# Substitutions in a minibinder against ribosomal silencing factor RsfS

The target was ribosomal silencing factor RsfS from Actinomycetota.

Target sequence: MENASTSHLESRALVDAAVVAADAKLAEELVALDVSELLGVVDYFVIASGRNSRQVSTLVDSIEEATKAHTDRGPLRVEGVKDASWVLMDYGDVVVHVFLDETRRFYDLEHLWSGAPRVDLSQVLPRARNEKASGS

Starting minibinder sequence: SEGRKEILRRIIAEFRRVAGDDERLTRKYARVVVRFANAMLGLDEIDEREIDRVVESPDPLEEIRRIIDAA

Folding the sequences together gives this model.
Amino acid sequence: MENASTSHLESRALVDAAVVAADAKLAEELVALDVSELLGVVDYFVIASGRNSRQVSTLVDSIEEATKAHTDRGPLRVEGVKDASWVLMDYGDVVVHVFLDETRRFYDLEHLWSGAPRVDLSQVLPRARNEKASGS
Amino acid sequence: SEGRKEILRRIIAEFRRVAGDDERLTRKYARVVVRFANAMLGLDEIDEREIDRVVESPDPLEEIRRIIDAA
Repeated sequence: MENASTSHLESRALVDAAVVAADAKLAEELVALDVSELLGVVDYFVIASGRNSRQVSTLVDSIEEATKAHTDRGPLRVEGVKDASWVLMDYGDVVVHVFLDETRRFYDLEHLWSGAPRVDLSQVLPRARNEKASGS
Repeated sequence: SEGRKEILRRIIAEFRRVAGDDERLTRKYARVVVRFANAMLGLDEIDEREIDRVVESPDPLEEIRRIIDAA
């Protein structure tokens, strides 16, 4: 039966909406990680960077608006908005991390989760931006 | 829920394994776990000031685990 596949598709739709929104606001180093084998109930992390607190806040607002508009889902909880150096948006099955670039370097979450496969974002991002996000 | 507590326990176990005896990584990972716990469990008991206190404790990840278990 397709119920489990439907749940996974809903998680992917949320990732896609978040990534497209972040890219539209020129987020840097967009990555998505498949953490489902490590964490179970959480399927994906999305990680994005902003150059300053204003851009981080803009990214958060854009992501929240887009995920609501395209998937009818808002985050269950958002942490860190006031400081805008590391914002965590918990959607349940997806967690979105929006960092100031310097804060991202400090925590280095990709290294911690290096065993998690990267999600192929090429289907939803412009080719040039996707290549730049992966390490131009 | 008990499902989310279990996920947080798995995160703590993995972070402890990766950090080993590295106190700098342990402090970083404790901050990460607190953010996840506040978000996933809706805890208001671990705000930014309490994060600093937990991070400075002798065993930050164990302190967080106890808070999670009690929640």

All structures and effects on binding were predicted by computation, and none was measured.

## Design 1: Lys28 to Val

The starting design, which served as the first reference, had no reliably modelled position on the target, so Lys28 in its second helix had no assignable contacts. Replacing it with Val was predicted to render the binder no more or less sticky toward the target. The variant could not be placed reliably either, and the reference was kept.

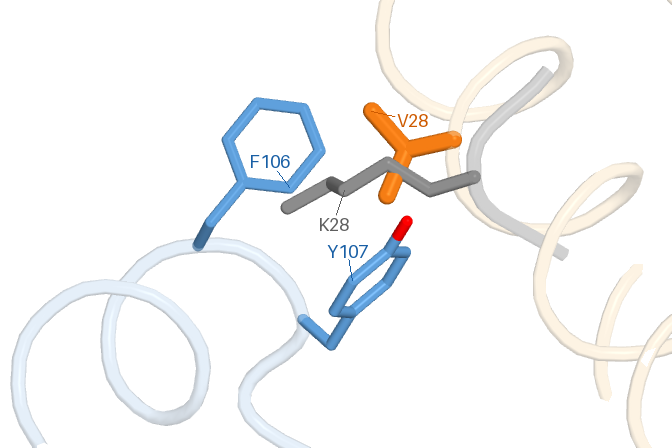
Lys28 to Val, with the old side chain in gray, the new one in orange, and target Phe106 and Tyr107 in blue. Each close-up shows one of several predicted models, with close polar atoms joined by dashes; the description keeps to bonds found in a majority of the models.

## Design 2: Leu43 to Tyr

Binder Leu43, a loop residue likewise without assignable contacts, was changed to Tyr. The substitution was likely a wash in predicted binding and was not retained. The tyrosine found no consistent partner on the target, which may explain why it made no difference.

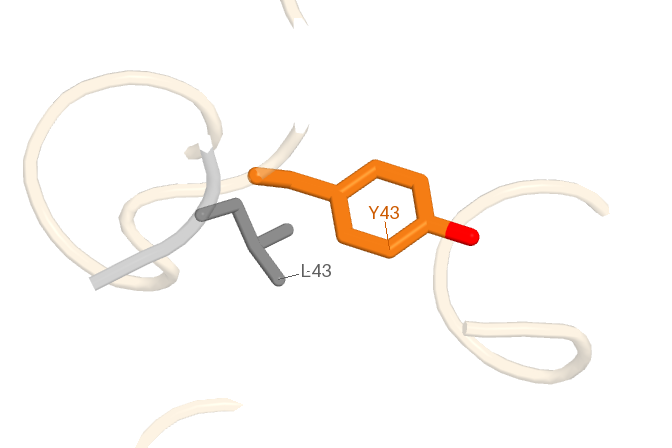
Leu43 to Tyr, with no target residue near enough to be drawn.

## Design 3: Ile11 to Met

In the binder's first helix, Ile11, whose contacts were also undefined, became Met. The variant was expected to bind the target more tightly than the reference, and it became the new reference. The complex could now be modelled with confidence, with Met11 lying against target Trp113. A flexible, unbranched side chain probably fitted against the indole ring better than the β-branched isoleucine could.

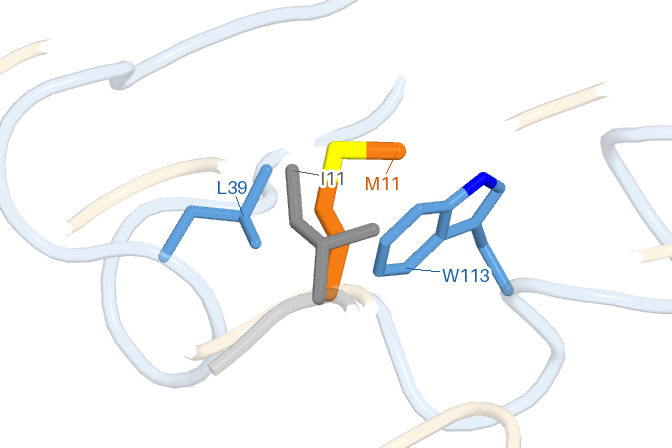
Ile11 to Met, shown with target Leu39 and Trp113.

## Design 4: Met40 to Ala

Met40, in the binder's second helix, only grazed target Val42, Asp90 and Val95. Shortening it to Ala was predicted to render the binder less sticky, and Met40 stayed. The variant had no dependable binding mode, suggesting that methionine filled useful space or supported the binder's own fold despite its light contacts.

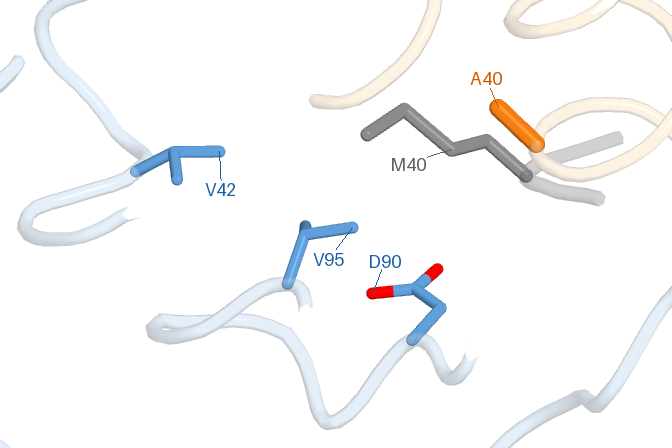
Met40 to Ala, shown with target Val42, Asp90 and Val95.

## Design 5: Lys28 to Arg

In the reference, binder Lys28 lay against target Phe106 and Tyr107 and hydrogen-bonded to the Phe106 backbone. Its substitution with Arg was predicted to be a setback and was not kept. The binder could no longer be placed with confidence. Since the positive charge was preserved, the bulkier guanidinium group may have fitted poorly beside the aromatic rings.

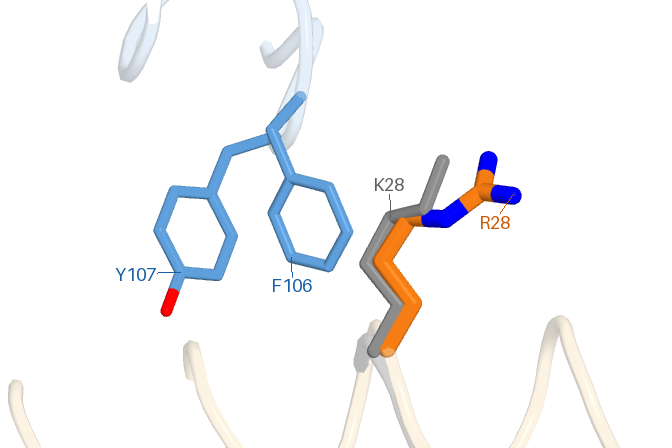
Lys28 to Arg, with the variant superimposed on the earlier design's pose beside target Phe106 and Tyr107.

## Design 6: Tyr29 to Gln

Binder Tyr29, which rested on target Leu112 from the second helix, was replaced by Gln. This variant was expected to bind less tightly than the reference and was set aside. No well-defined complex emerged. A smaller, polar amide would plausibly cover the leucine less well than an aromatic ring.

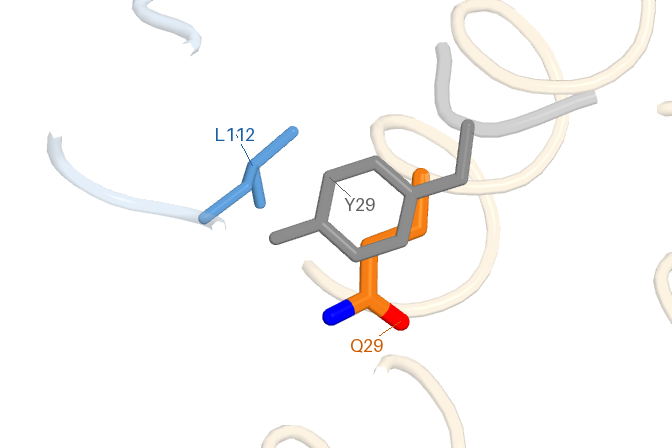
Tyr29 to Gln, shown with target Leu112.

## Design 7: Lys28 to Ile

Binder Lys28, with its backbone hydrogen bond to target Phe106 and its packing against Phe106 and Tyr107, was changed to Ile. The substitution rendered the binder less sticky in the prediction, so Lys remained. The variant's placement was uncertain. An isoleucine side chain cannot donate a hydrogen bond, a loss this reference may have been unable to absorb.

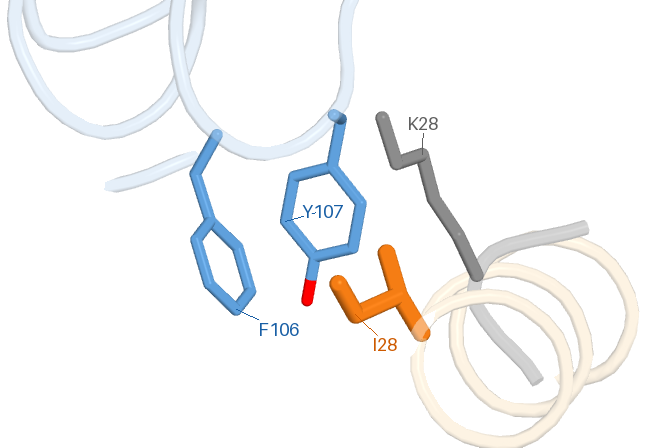
Lys28 to Ile, shown with target Phe106 and Tyr107.

## Design 8: Ala39 to Tyr

Ala39, in the binder's second helix, touched target Glu79 and Leu88, and its backbone hydrogen-bonded to target Arg77. Replacing it with Tyr was predicted to be a large setback, and the reference stood. No reliable binding mode remained, probably because the large, rigid ring could not be accommodated where a methyl group had been.

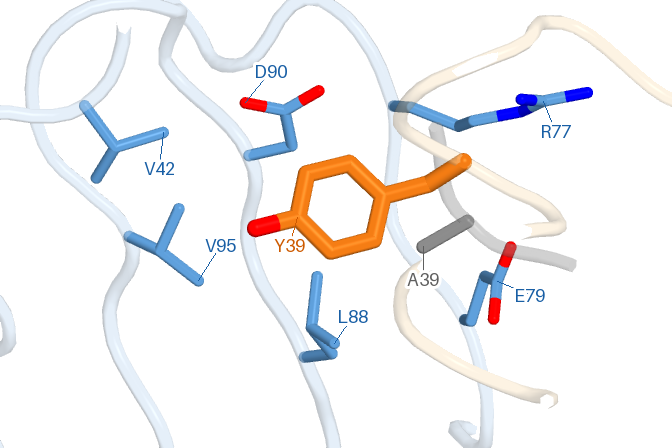
Ala39 to Tyr, shown with target Val42, Arg77, Glu79, Leu88, Asp90 and Val95.

## Design 9: Val32 to Ile

Binder Val32, nestled among target Trp86, Tyr107, Leu109 and Leu112 from the second helix, was enlarged to Ile. The variant was expected to bind less tightly than the reference and was dropped. Its position on the target was unresolved. That one added carbon was unfavorable suggested that valine already filled this hydrophobic pocket.

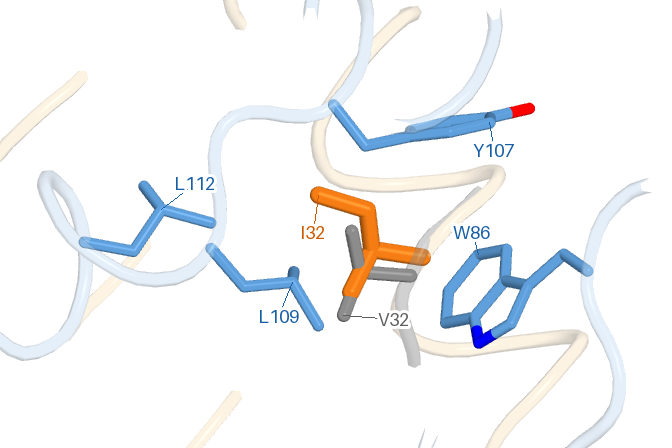
Val32 to Ile, shown with target Trp86, Tyr107, Leu109 and Leu112.

## Design 10: Tyr29 to Leu

Binder Tyr29, the neighbor of target Leu112, was changed to Leu. This was predicted to render the binder less sticky, and Tyr29 was retained. The complex was again poorly defined. Because polar Gln and nonpolar Leu both fell short, the position appeared to depend on tyrosine's shape or hydroxyl group, beyond simple hydrophobicity.

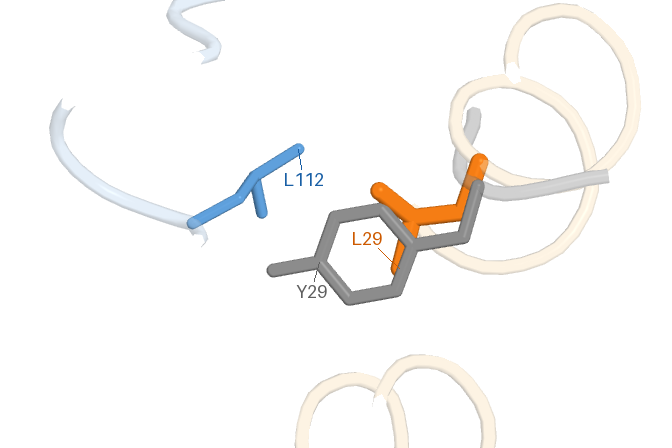
Tyr29 to Leu, shown with target Leu112.

## Design 11: Ile7 to Ala

Ile7, in the binder's first helix, packed against target Val41 and Val42. Trimming it to Ala was likely an improvement in predicted binding, and the variant became the reference. Ala7 contacted target Leu39 instead, while binder Ala39 lost its hydrogen bond to target Arg77 and its contact with Glu79. The smaller residue may have let the helix settle differently, though the contacts alone did not explain the gain.

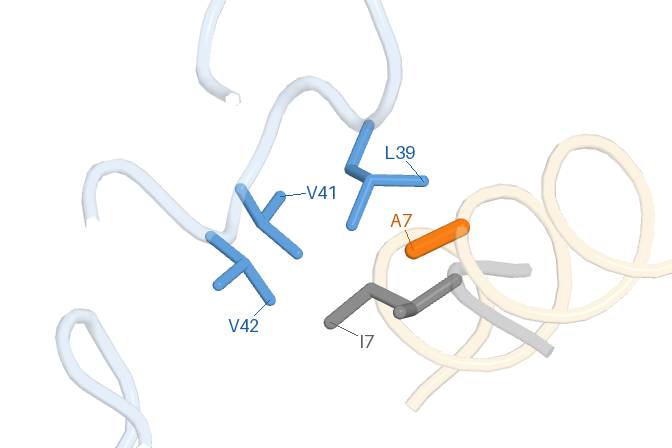
Ile7 to Ala, shown with target Leu39, Val41 and Val42.

## Design 12: Ala39 to Leu

Binder Ala39, now touching only target Leu88, was replaced by Leu. The variant was expected to bind more tightly than the reference and took its place. The leucine reached target Arg77, Glu79, Leu88 and Asp90, although binder Phe36 lost contact with Leu88 and binder Asn38 lost a backbone hydrogen bond to Arg77.

Leucine probably filled space beside target Leu88 and the aliphatic parts of the charged side chains without the rigid bulk of tyrosine. The comparison was imperfect, however, since Tyr had been tested with Ile7 still present.

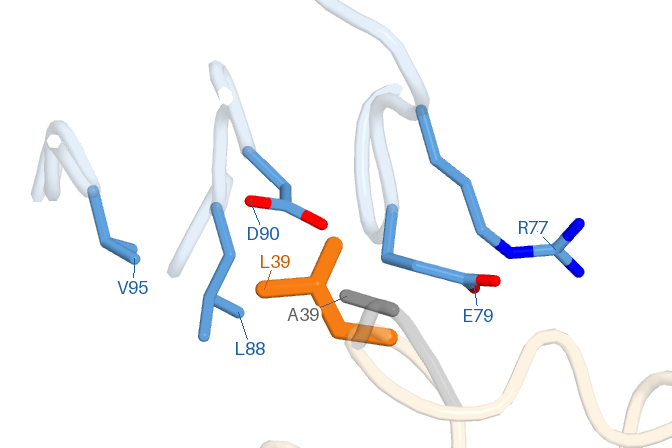
Ala39 to Leu, shown with target Arg77, Glu79, Leu88, Asp90 and Val95.

## Design 13: Phe15 to Val

Phe15, in the binder's first helix, lay against target Leu112 and Trp113. Substituting Val was predicted to render the binder far stickier toward the target, and the change was carried forward. Val15 touched only Leu112, but binder Glu14 gained contact with target Trp113, and binder Val18 with target His111. The phenyl ring may have held this stretch of helix away from the target.

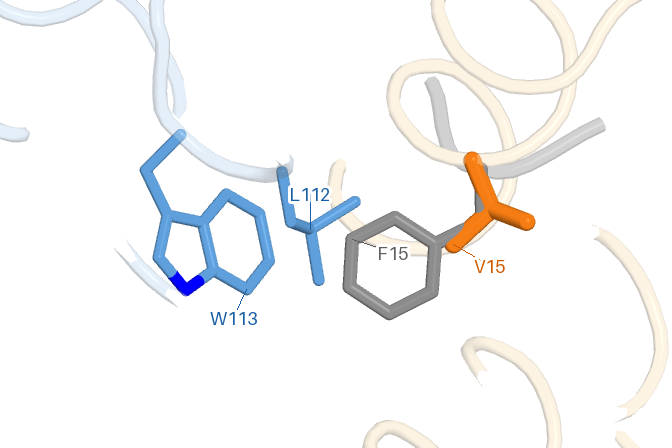
Phe15 to Val, shown with target Leu112 and Trp113.

## Design 14: Phe36 to Met

Phe36, in the binder's second helix, contacted target Phe45, Val95, His97 and Trp113. Its replacement by Met was predicted to be an improvement and gave the new reference. Met36 kept only Phe45 and Val95, and binder Val18 lost target His111. The reduced contacts did not account for the gain, although a flexible side chain might have fitted with less strain.

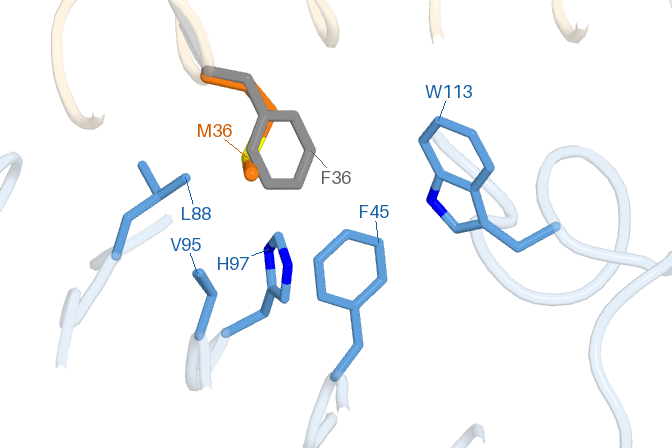
Phe36 to Met, shown with target Phe45, Leu88, Val95, His97 and Trp113.

## Design 15: Arg4 to Ile

Arg4, in the binder's first helix, formed a salt bridge with target Asp90 and a hydrogen bond to the backbone of target Gly92. The Ile variant was expected to bind about as well as the reference, which was kept. Ile4 merely brushed target Val41, while binder Met36 gained contact with target His97. The arginine's polar interactions may have contributed little net energy, or the new packing may have offset their loss.

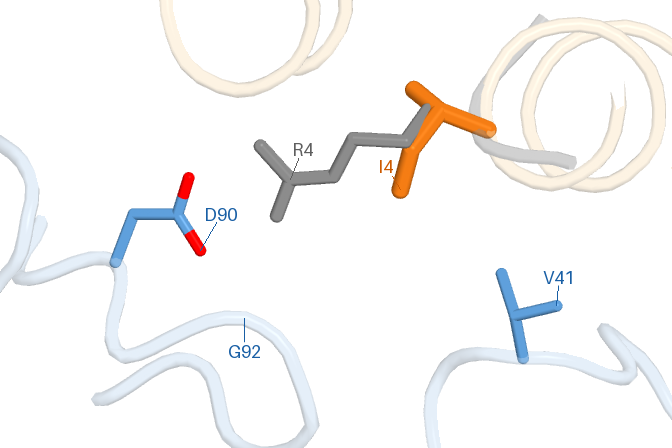
Arg4 to Ile, shown with target Val41, Asp90 and Gly92.

## Design 16: Met11 to Val

Binder Met11, which sat against target Leu39 and Trp113, was changed to Val. This was likely a setback for predicted binding, and Met11 stayed. Val11 touched the same residues and binder Val15 picked up target Leu112, but binder Val32 lost Leu112 and binder Met36 lost target Val95. Together with the earlier comparison against Ile, this suggested that β-branched residues fitted poorly here, perhaps disturbing how the second helix was seated.

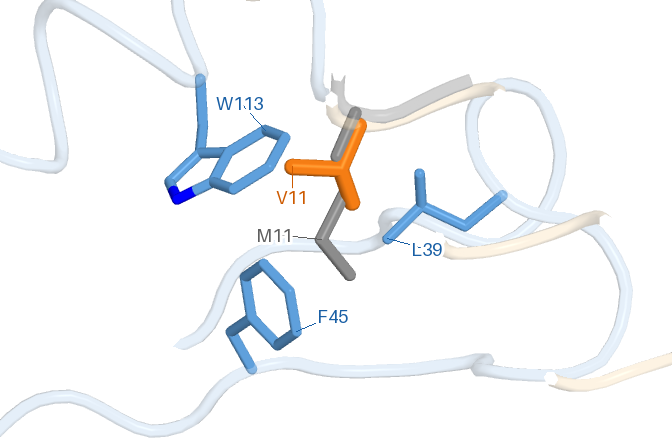
Met11 to Val, shown with target Leu39, Phe45 and Trp113.

## Design 17: Lys28 to Ile

Binder Lys28 still packed against target Phe106 and Tyr107 and hydrogen-bonded to the Phe106 backbone. In this reference, substituting Ile was predicted to render the binder no more or less sticky, and Lys was kept. Ile28 preserved both aromatic contacts without the hydrogen bond. The same substitution had been unfavorable in design 7, so the intervening changes may have made that bond dispensable.

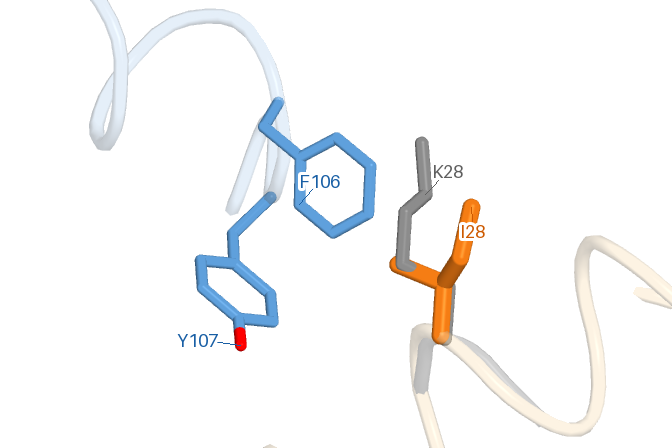
Lys28 to Ile, shown beside target Phe106 and Tyr107.

## The combined substitutions

The best design overall was design 14, which combined Ile7 to Ala, Ile11 to Met, Phe15 to Val, Phe36 to Met and Ala39 to Leu. It was predicted to bind far better than the starting design, through a confidently modelled interface.

Final sequence: SEGRKEALRRMIAEVRRVAGDDERLTRKYARVVVRMANLMLGLDEIDEREIDRVVESPDPLEEIRRIIDAA

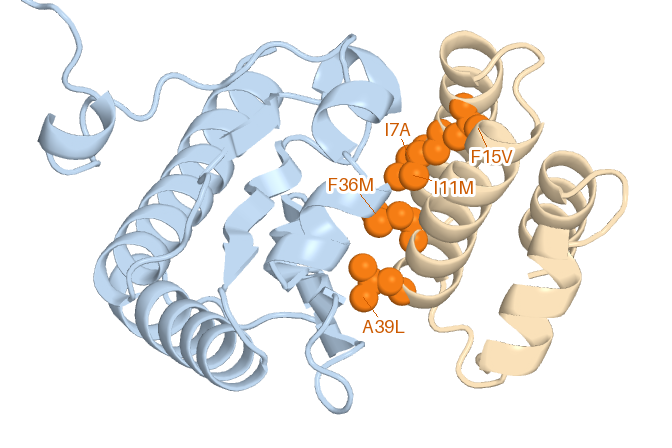
The whole final complex, with the target in pale blue, the binder in pale orange and the side chains that differ from the start as orange spheres.

## What the predictions favored against RsfS

The predictions favored a largely hydrophobic face on two binder helices, with closely matched side-chain sizes. On the first helix, this meant unbranched Met11 against target Leu39 and Trp113, flanked by small residues at binder positions 7 and 15. On the second, it meant compact Val32 in the pocket lined by target Trp86, Tyr107, Leu109 and Leu112, aromatic Tyr29 over target Leu112, flexible Met36 against target Phe45 and Val95, and a medium-sized leucine at position 39 beside target Leu88.

Polar contacts accompanied this core, including binder Arg35 with the backbone of target Trp86, binder Asn38 with target Glu79, and binder Asp44 with target Arg77, though none of these binder residues was varied. In the best design, binder Arg4 and Lys28 could each become Ile at no evident predicted cost, although Lys28 had tolerated neither Arg nor Ile in an earlier reference.

The predictions disfavored β-branching at binder position 11, the bulkier residues tested at 7, 15, 32 and 36, tyrosine at 39, Gln or Leu at 29, and truncation of Met40. Overall, steric fit appeared to matter more than how many target residues any one side chain touched.